Binding a helical face of a Thermanaerovibrio DUF503 protein

How does an antibody grip a surface that is comfortable in water? This site on the DUF503 domain-containing protein from Thermanaerovibrio is mostly helical, with acids and bases scattered among serines, glycines and a few hydrophobic side chains. A binder must compensate for the water it strips from each polar group.

The target sequence: MTARGWIGYLKVDLLSSSFQTLKDRRSWIRSTLDQARGKFNVSVGDLSPDGAVTRVTLCFALAGSSSSDVEGRLGSLRSLVSRMAEDHGLEVLDFWEEVLCDDDI

The starting antibody Fv: VH: EVQLEQSGAELMKPGASVKISCKATGYTLSKYFIEWIKQRPGHSLEWIGEIFPKYNYIYYNEKVKGKVTFTADASSNTAYMQLSSLTSEDSAVYYCARITGLDDYWGQGTTLTVSS VL: DIELTQSPATLSVTPGDSVSLSCRASQSVSFNLHWYQQKSHESPRLLIKYASTLESGIPSRFSGSGSGTDFTLSINSVETEDFGVYFCQQHFYYPSTFGGGTKLDIK

Structure prediction before any mutation:
């Protein structure tokens, strides 16, 4: 019996009405990525465009032992990111997520 | 080995305040959320809230707003929950926990008794 | 707040029986439903995470299923150490909430 591995990916685009500087953006991104790692043990990336104070793009990746584990953690991760955005005056523009099994790679 | 060790039982009078500690060993407390949970005798578990100590990011359950205050001290690797204006409804076991998608660590619980 | 309704409130069984415990959410929580066991005077112990994933060190007689609003914890061939109270929890929405519990008693 061969166990299957599962991979989850989440990408989020956000628009800030509150950031005044790139330092503000950087601080928020760092806090959000650190919290995601601390809560869900995920890999994180900052894809935000250079010099655009109001735009944030983040990505997250995780591995799990079942599709429900991966889908559940992605769902919780979406909830955390949405809360962080709401608390700091950011609007979520879009979420993209994908769940893949070993066979799909 | 990750452990959460809580302070001992407390017997308090109504109107007082109490501070419950949760000391973490085996990991850096400030890099993870700490959850606080209440359980009155014969009742279910009630989520009080959470703190992410590195950024002092805190969420309180609306049901306990004004009752509790979360703090943490990085140098002692310890989280704290203070309850104020104690009433008999605050008599419960209080747990701290570090809950992630991979593993789950709970303190042993701190029994608080509020009586006249 | 998401209400989790557990049934039955108490379940009396003989060791060796197989049982199912129900947890129903007031709205979809996707797979974000976790099961805990609590024995008298102990901290809760995680059994099942994300609806169906068995926690490390938990016997394989425990299993979980469901998604959305309806979830089941199953114990195949109950053993004497399994008696206690079982709680479901969601943390998909803030605040996190727990069900009222199902007490598993010896008949």
């Amino acid at each position: 019996m061969t166990a299957r591995g599962w991979i989850g990916y989440l990408k989020v685009d956000l628009l800030s009405s509150s950031f005044q500087t790139l330092k503000d953006r950087r601080s928020w991104i760092r806090s959000t990525l650190d919290q995601a790692r601390g809560k869900f043990n995920v890999s994180v990336g900052d894809l935000s465009p250079d010099g655009a104070v109001t735009r944030v793009t983040l990505c997250f990746a995780l591995a799990g032992s079942s599709s429900s584990d991966v889908e559940g953690r992605l769902g919780s991760l979406r909830s955390l990111v949405s809360r962080m955005a709401e608390d700091h005056g950011l609007e979520v523009l879009d979420f993209w997520e994908e769940v893949l099994c070993d066979d799909d790679i | 080995e990750v452990q959460l060790e809580q302070s001992g039982a407390e017997l308090m009078k109504p109107g007082a305040s109490v501070k419950i500690s949760c000391k973490a060993t085996g990991y850096t407390l400030s890099k993870y959320f700490i959850e606080w949970i209440k359980q009155r005798p014969g009742h279910s578990l009630e989520w009080i809230g959470e703190i992410f100590p590195k950024y002092n990011y805190i969420y309180y359950n609306e049901k306990v707003k004004g009752k509790v205050t979360f703090t943490a001290d990085a140098s002692s690797n310890t989280a704290y929950m203070q309850l104020s204006s104690l009433t008999s409804e605050d008599s419960a076991v209080y747990y701290c926990a570090r809950i992630t998608g991979l593993d789950d660590y709970w303190g042993q619980g701190t029994t608080l008794t509020v009586s006249s | 707040d998401i209400e989790l309704t557990q049934s039955p409130a108490t379940l009396s069984v003989t060791p060796g029986d197989s049982v199912s415990l129900s947890c129903r959410a007031s709205q979809s929580v996707s797979f974000n439903l976790h099961w805990y066991q609590q024995k008298s005077h102990e901290s809760p112990r995680l059994l099942i995470k994300y609806a169906s994933t068995l926690e490390s060190g938990i016997p394989s007689r425990f299993s979980g299923s469901g998604s959305g609003t309806d979830f089941t914890l199953s114990i195949n061939s109950v053993e004497t150490e399994d008696f206690g109270v079982y709680f479901c929890q969601q943390h998909f929405y803030y605040p996190s909430t727990f069900g009222g519990g199902t007490k598993l008693d010896i008949k």

All structures and binding effects here come from computation, not measurement. Numbering runs sequentially along each chain, without an antibody numbering scheme. Binder residues carry VH or VL, and unprefixed residues are the target's. Each step is compared with the incumbent, the best design so far.

Does VL Phe92→Leu make this antibody a weaker binder?

Prediction: no, a stronger one. In CDR-L3, either residue rests against target Gly75 and hydrogen-bonds through its backbone to Ser79. Nearby, VL Tyr94 gains contact with Ser79, while VL Asn32 loses its packing against Gly72. Perhaps the smaller side chain lets the loop settle differently. The leucine is carried forward.

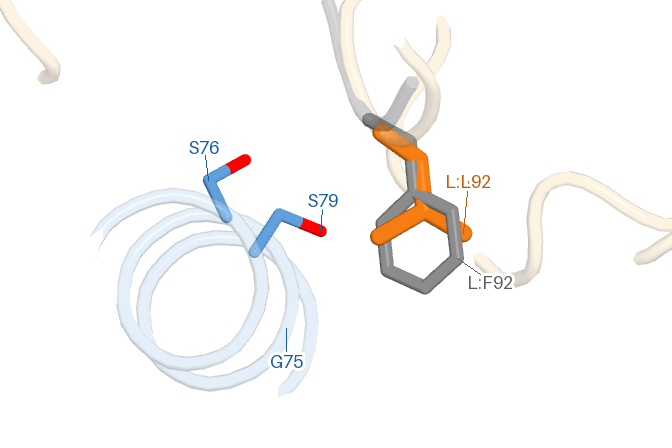
VL Phe92→Leu, with the old side chain in gray, the new one in orange, and target Gly75, Ser76 and Ser79 in blue. Throughout, dashed lines are the polar contacts of just the one model drawn; the description keeps to bonds found in a majority of the models.

Can you tell me whether VL His91→Gln binds more tightly or more loosely than the incumbent?

Prediction: far more loosely. This CDR-L3 histidine only grazes target Lys39 and Ser76, and glutamine grazes Ser76 alone. The damage seems indirect: salt bridges from VH Glu35 to Lys39 and VH Glu50 to Arg83 disappear, as does the contact of VL Tyr94 with Ser79. The incumbent stays.

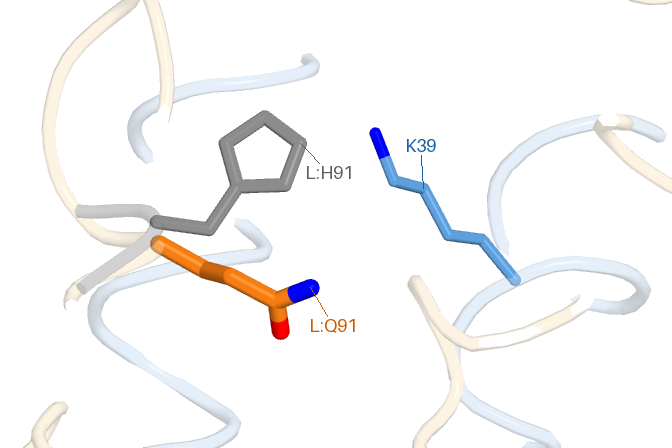
VL His91→Gln beside target Lys39.

Which tag fits VH Tyr32→Glu + VL Tyr94→Asn: better, worse or tie?

Prediction: worse. In CDR-H1, tyrosine covers target Gly38, which glutamate hardly reaches. In CDR-L3, asparagine keeps Arg83 but gives up Ser79. VH Glu50 also loses its bridge to Arg83, and VH Tyr57 its packing there and its hydrogen bond to Asp87. Losing either ring could be responsible, and neither substitution is kept.

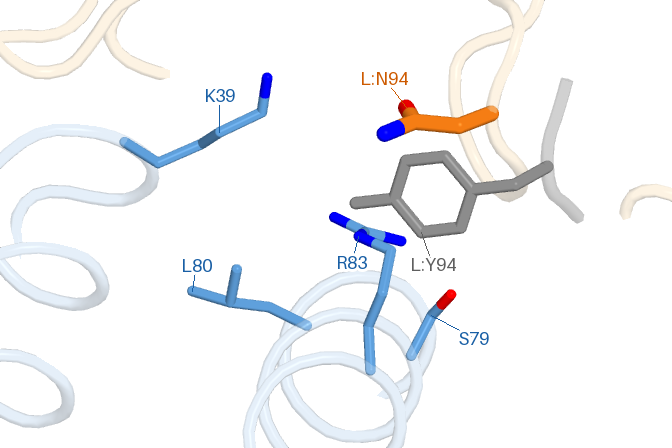
VL Tyr94→Asn with target Lys39, Ser79, Leu80 and Arg83.

Is the VH Phe52→Asn + VH Ile99→Met variant a weaker or stronger partner?

Prediction: stronger, it appears. The CDR-H2 phenylalanine lies against target Asp34 and Gln35. Asparagine keeps only Gln35, which VH Tyr55 now reaches too. In CDR-H3, methionine brushes Lys39 as lightly as isoleucine does. A small amide may suit this polar patch, but the credit cannot be divided. Both substitutions join the incumbent.

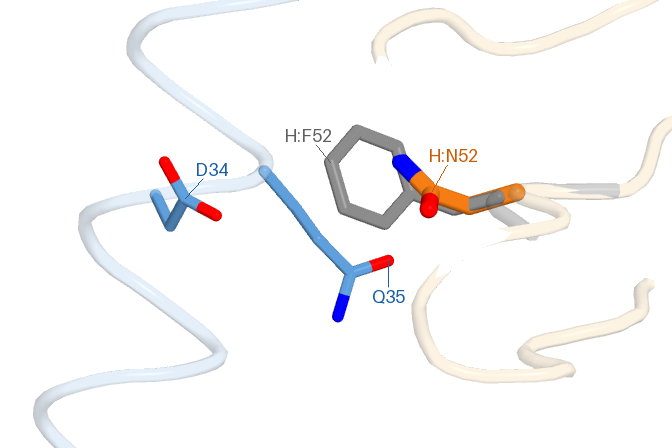
VH Phe52→Asn beside target Asp34 and Gln35.

How does VH Phe33→His compare with the incumbent?

Prediction: it probably falls far short, and is dropped. This CDR-H1 phenylalanine sits against target Gln35, Lys39 and Leu80. The variant cannot be placed reliably, so its contacts are unknown. A smaller, more polar ring plausibly makes a poor partner for leucine and the hydrocarbon stretch of lysine.

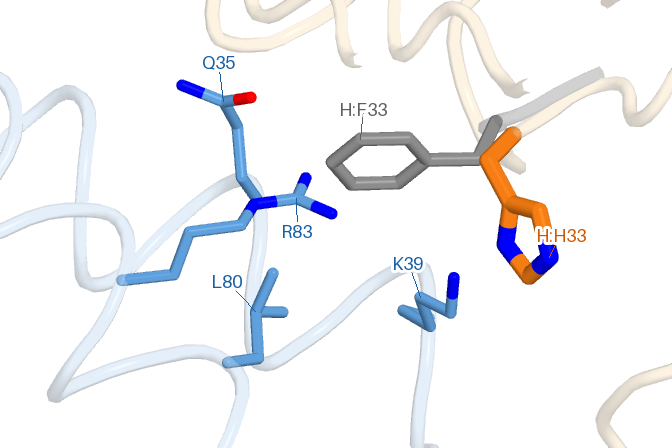
VH Phe33→His laid onto the earlier design's pose, with target Gln35, Lys39, Leu80 and Arg83.

Does VL Phe31→Tyr + VL Tyr94→Asn weaken binding?

Prediction: yes, greatly. In CDR-L1, either ring meets target Ser68 and Glu71. The asparagine, however, keeps only Arg83, surrendering Ser79 and Leu80. Among other changes, VH Phe33 also leaves Leu80, while VL Thr53 gains a hydrogen bond to Ser66. Uncovering Leu80 is a plausible cost, though neither substitution is isolated. The incumbent stands.

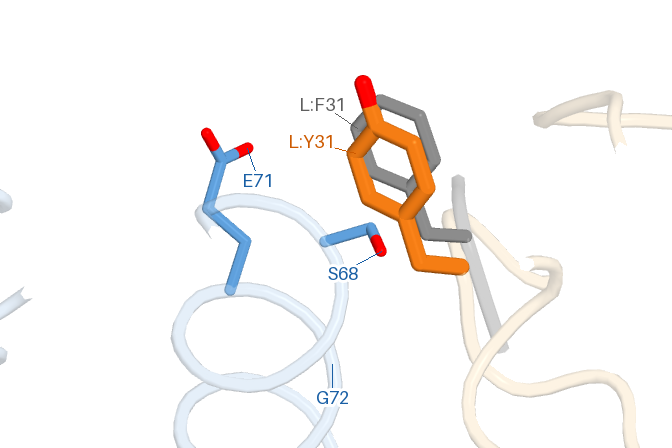
VL Phe31→Tyr with target Ser68, Glu71 and Gly72.

Would you expect VL Phe31→Thr + VL His91→Gln to bind more tightly or more loosely?

Prediction: more tightly. Threonine gives up the ring's contact with target Glu71, stays against Ser68, and adds hydrogen bonds to the backbone of Ser68 and Gly72. At VL position 91, both residues now bond through their backbone to Ser76. Glutamine alone fares badly on the earlier incumbent, so the short hydroxyl side chain is a tempting explanation, but the intervening VH substitutions may also matter. The pair is carried forward.

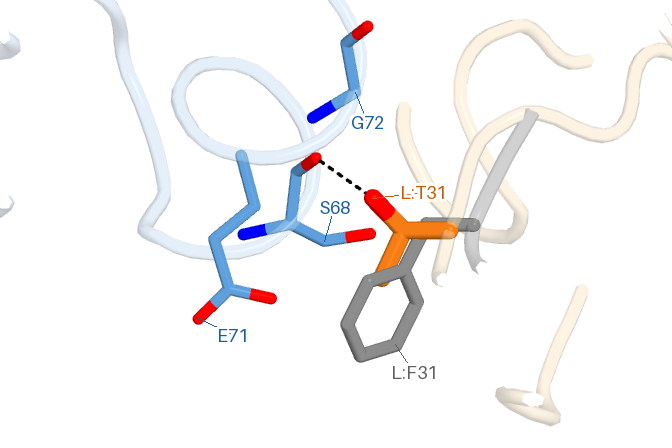
VL Phe31→Thr with target Ser68, Glu71 and Gly72.

Is VL Ser30→Gly + VL Tyr50→Glu better, worse or a tie?

Prediction: much worse. The CDR-L1 serine merely skims target Glu71, whereas the CDR-L2 tyrosine spreads over Asp69, Gly72 and Arg73, its backbone bonding to Ser68. No dependable arrangement emerges for the variant. Glutamate may sacrifice that broad contact and repel Asp69, and glycine may loosen its own loop. Both are discarded.

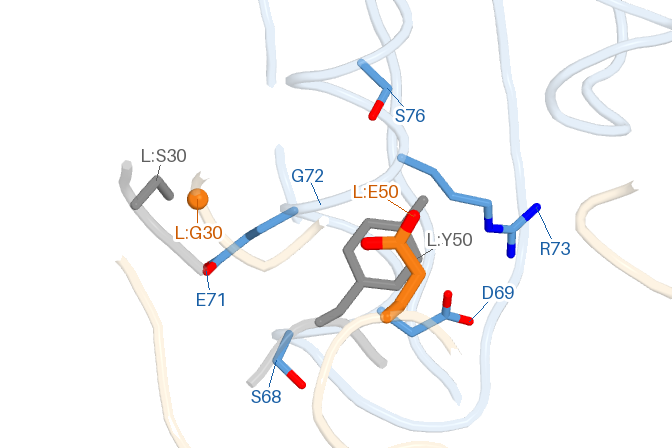
VL Ser30→Gly + VL Tyr50→Glu with target Ser68, Asp69, Glu71, Gly72 and Arg73.

Does VH Tyr55→Glu + VL Tyr50→Phe give a weaker or stronger partner?

Prediction: far weaker, it appears. The CDR-H2 tyrosine lies along target Ser31, Asp34 and Gln35 and hydrogen-bonds to Asp34. Glutamate touches only Asp34, setting acid against acid, while the VL phenylalanine preserves its predecessor's contacts. Repulsion is thus the likelier culprit, although contacts also shift around Gly38 and Lys39, and VH Glu35 loses its salt bridge. The incumbent remains.

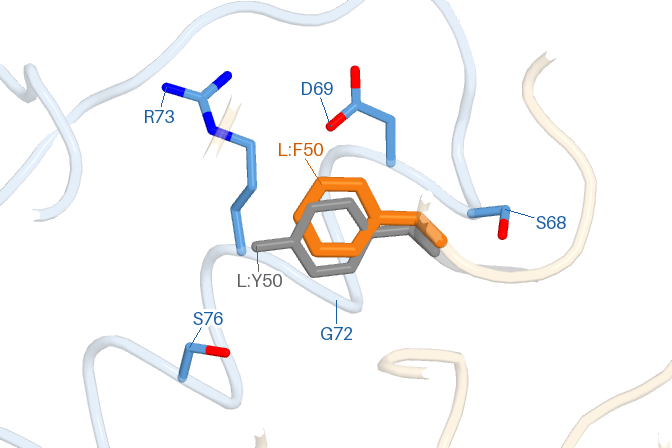
VL Tyr50→Phe with target Ser68, Asp69, Gly72 and Arg73.

How would you rate VH Tyr55→Leu against the incumbent?

Prediction: it probably does far worse, and is set aside. Leucine adds no charge, yet the variant has no trustworthy modelled position. This suggests that avoiding repulsion is not enough, and that tyrosine contributes through its ring along target Ser31, Asp34 and Gln35, its hydrogen bond, or both.

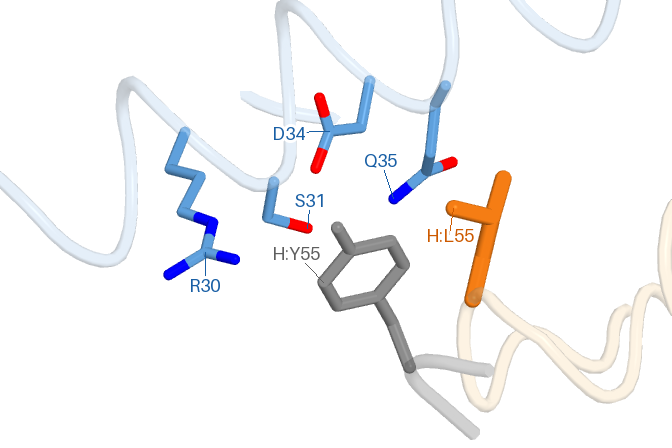
VH Tyr55→Leu with target Arg30, Ser31, Asp34 and Gln35.

Does VH Asn52→Phe + VH Leu102→Arg make a weaker binder?

Prediction: yes, much weaker. The restored phenylalanine meets target Gln35, as asparagine does, but VH Tyr55 loses that contact. In CDR-H3, leucine nestles against Asn41 and Arg73, whereas arginine finds no lasting partner, possibly because Arg73 is also positive. Either substitution could contribute, and neither is retained.

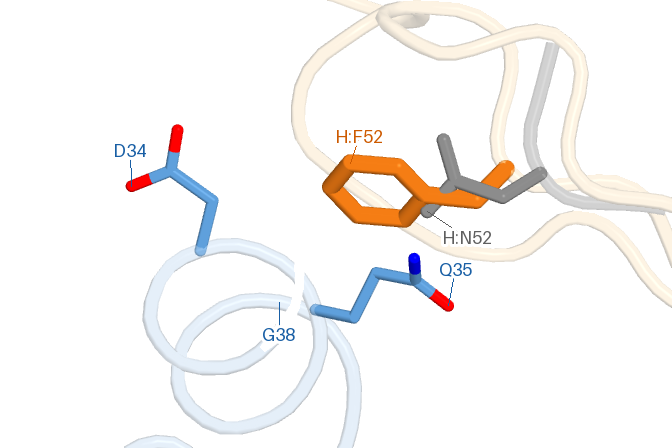
VH Asn52→Phe with target Asp34, Gln35 and Gly38.

Can you say whether VH Tyr55→Phe + VL Ser52→Glu binds more tightly or more loosely?

Prediction: more loosely. Phenylalanine keeps the packing along target Ser31, Asp34 and Gln35 but has no hydroxyl to offer Asp34. In CDR-L2, glutamate touches Ser68 without serine's hydrogen bond. Either missing bond may count, and the milder setback than with leucine at VH position 55 suggests that the ring itself helps. The incumbent holds.

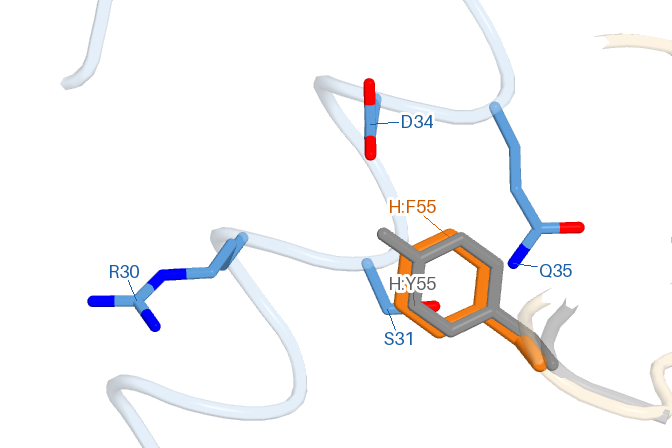
VH Tyr55→Phe with target Arg30, Ser31, Asp34 and Gln35.

Better, worse or tie: which describes VH Leu102→Pro + VL Tyr94→Asn?

Prediction: far worse. Proline loses leucine's hold on target Asn41 and Arg73, and may distort CDR-H3. Asparagine abandons Ser79 and Leu80 and scarcely reaches Arg83. VH Phe33 leaves Leu80 too, and a new contact between VH Thr100 and Lys39 apparently cannot compensate. The pair is dropped.

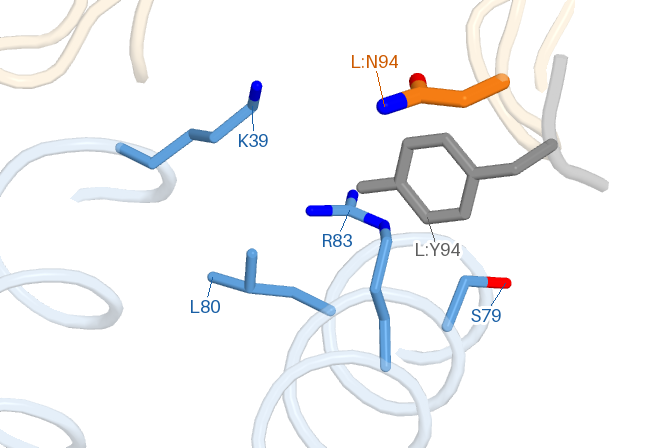
VL Tyr94→Asn with target Lys39, Ser79, Leu80 and Arg83.

Is the VH Phe33→Gln variant a weaker or stronger partner?

Prediction: much weaker, it appears. As with histidine, the variant's placement is too uncertain to read contacts from. Both polar replacements fare poorly, which suggests that the patch formed by target Gln35, Lys39 and Leu80 prefers a hydrophobic ring. Phenylalanine stays.

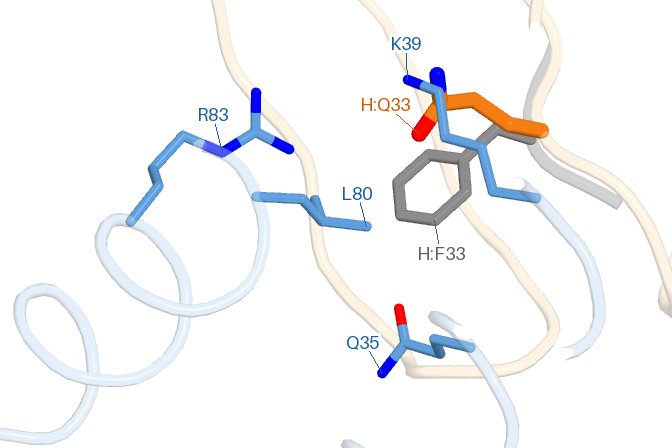
VH Phe33→Gln laid onto the earlier design's pose, with target Gln35, Lys39, Leu80 and Arg83.

How does VH Tyr59→Met fare against the incumbent?

Prediction: it probably does about as well. In CDR-H2, methionine leans on target Arg83 just as tyrosine does. Yet Arg83 loses its salt bridge with VH Glu50 and its hydrogen bond and packing with VH Tyr57. The contacts do not explain why this costs so little. The incumbent keeps its tyrosine.

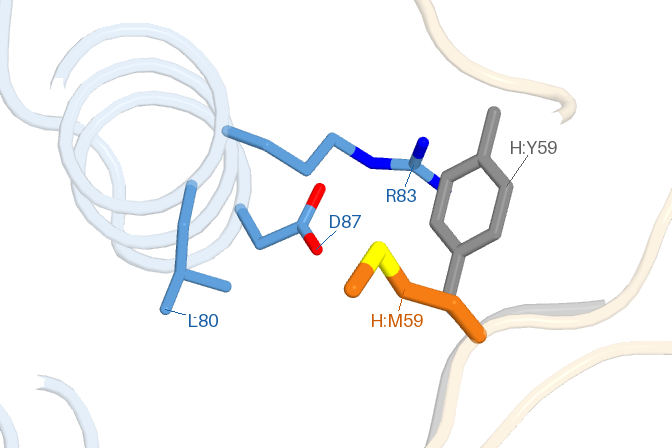
VH Tyr59→Met with target Leu80, Arg83 and Asp87.

The best design overall carries VH Phe52→Asn + VH Ile99→Met + VL Phe31→Thr + VL His91→Gln + VL Phe92→Leu. It is predicted to bind far better than the starting antibody, with a confidently modelled interface.

Its sequence: VH: EVQLEQSGAELMKPGASVKISCKATGYTLSKYFIEWIKQRPGHSLEWIGEINPKYNYIYYNEKVKGKVTFTADASSNTAYMQLSSLTSEDSAVYYCARMTGLDDYWGQGTTLTVSS VL: DIELTQSPATLSVTPGDSVSLSCRASQSVSTNLHWYQQKSHESPRLLIKYASTLESGIPSRFSGSGSGTDFTLSINSVETEDFGVYFCQQQLYYPSTFGGGTKLDIK

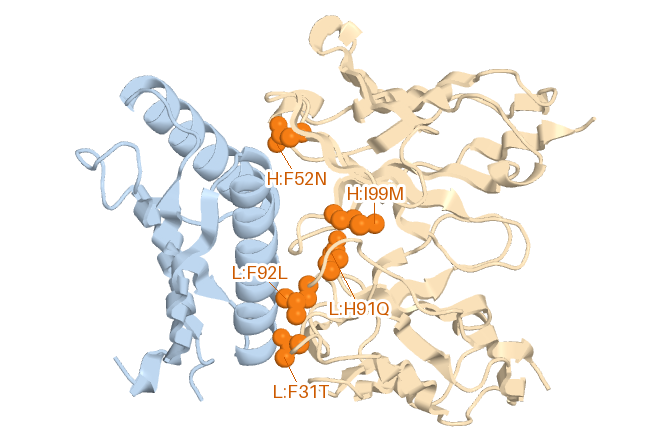
The final complex, with the target in pale blue, the binder in pale orange, and side chains that differ from the start as orange spheres.

What, then, does this target want? The predictions most clearly favor aromatic rings at two positions, each tested alone: VH Phe33 against Gln35, Lys39 and Leu80, and VH Tyr55 along Ser31, Asp34 and Gln35. Paired substitutions suggest also keeping VL Tyr94 over Ser79, Leu80 and Arg83, a ring at VL position 50 over Gly72, and hydrophobic VH Leu102 beside Asn41 and Arg73. Complementary charges, never themselves substituted, accompany this packing: VH Glu35 and VH Glu50 meet Lys39, and VH Lys54 meets Asp34.

Elsewhere the predictions favor something smaller than phenylalanine: VL Leu92 against Gly75 and, each with its companion substitution, VH Asn52 at Gln35 and VL Thr31 bonding to the target backbone. VH position 59 accepts tyrosine or methionine. The predictions argue against polar replacements for VH Phe33 and against removing the ring of VH Tyr55. Less directly, they discourage acids facing Asp34 or Asp69, arginine or proline at VH position 102, and asparagine at VL position 94.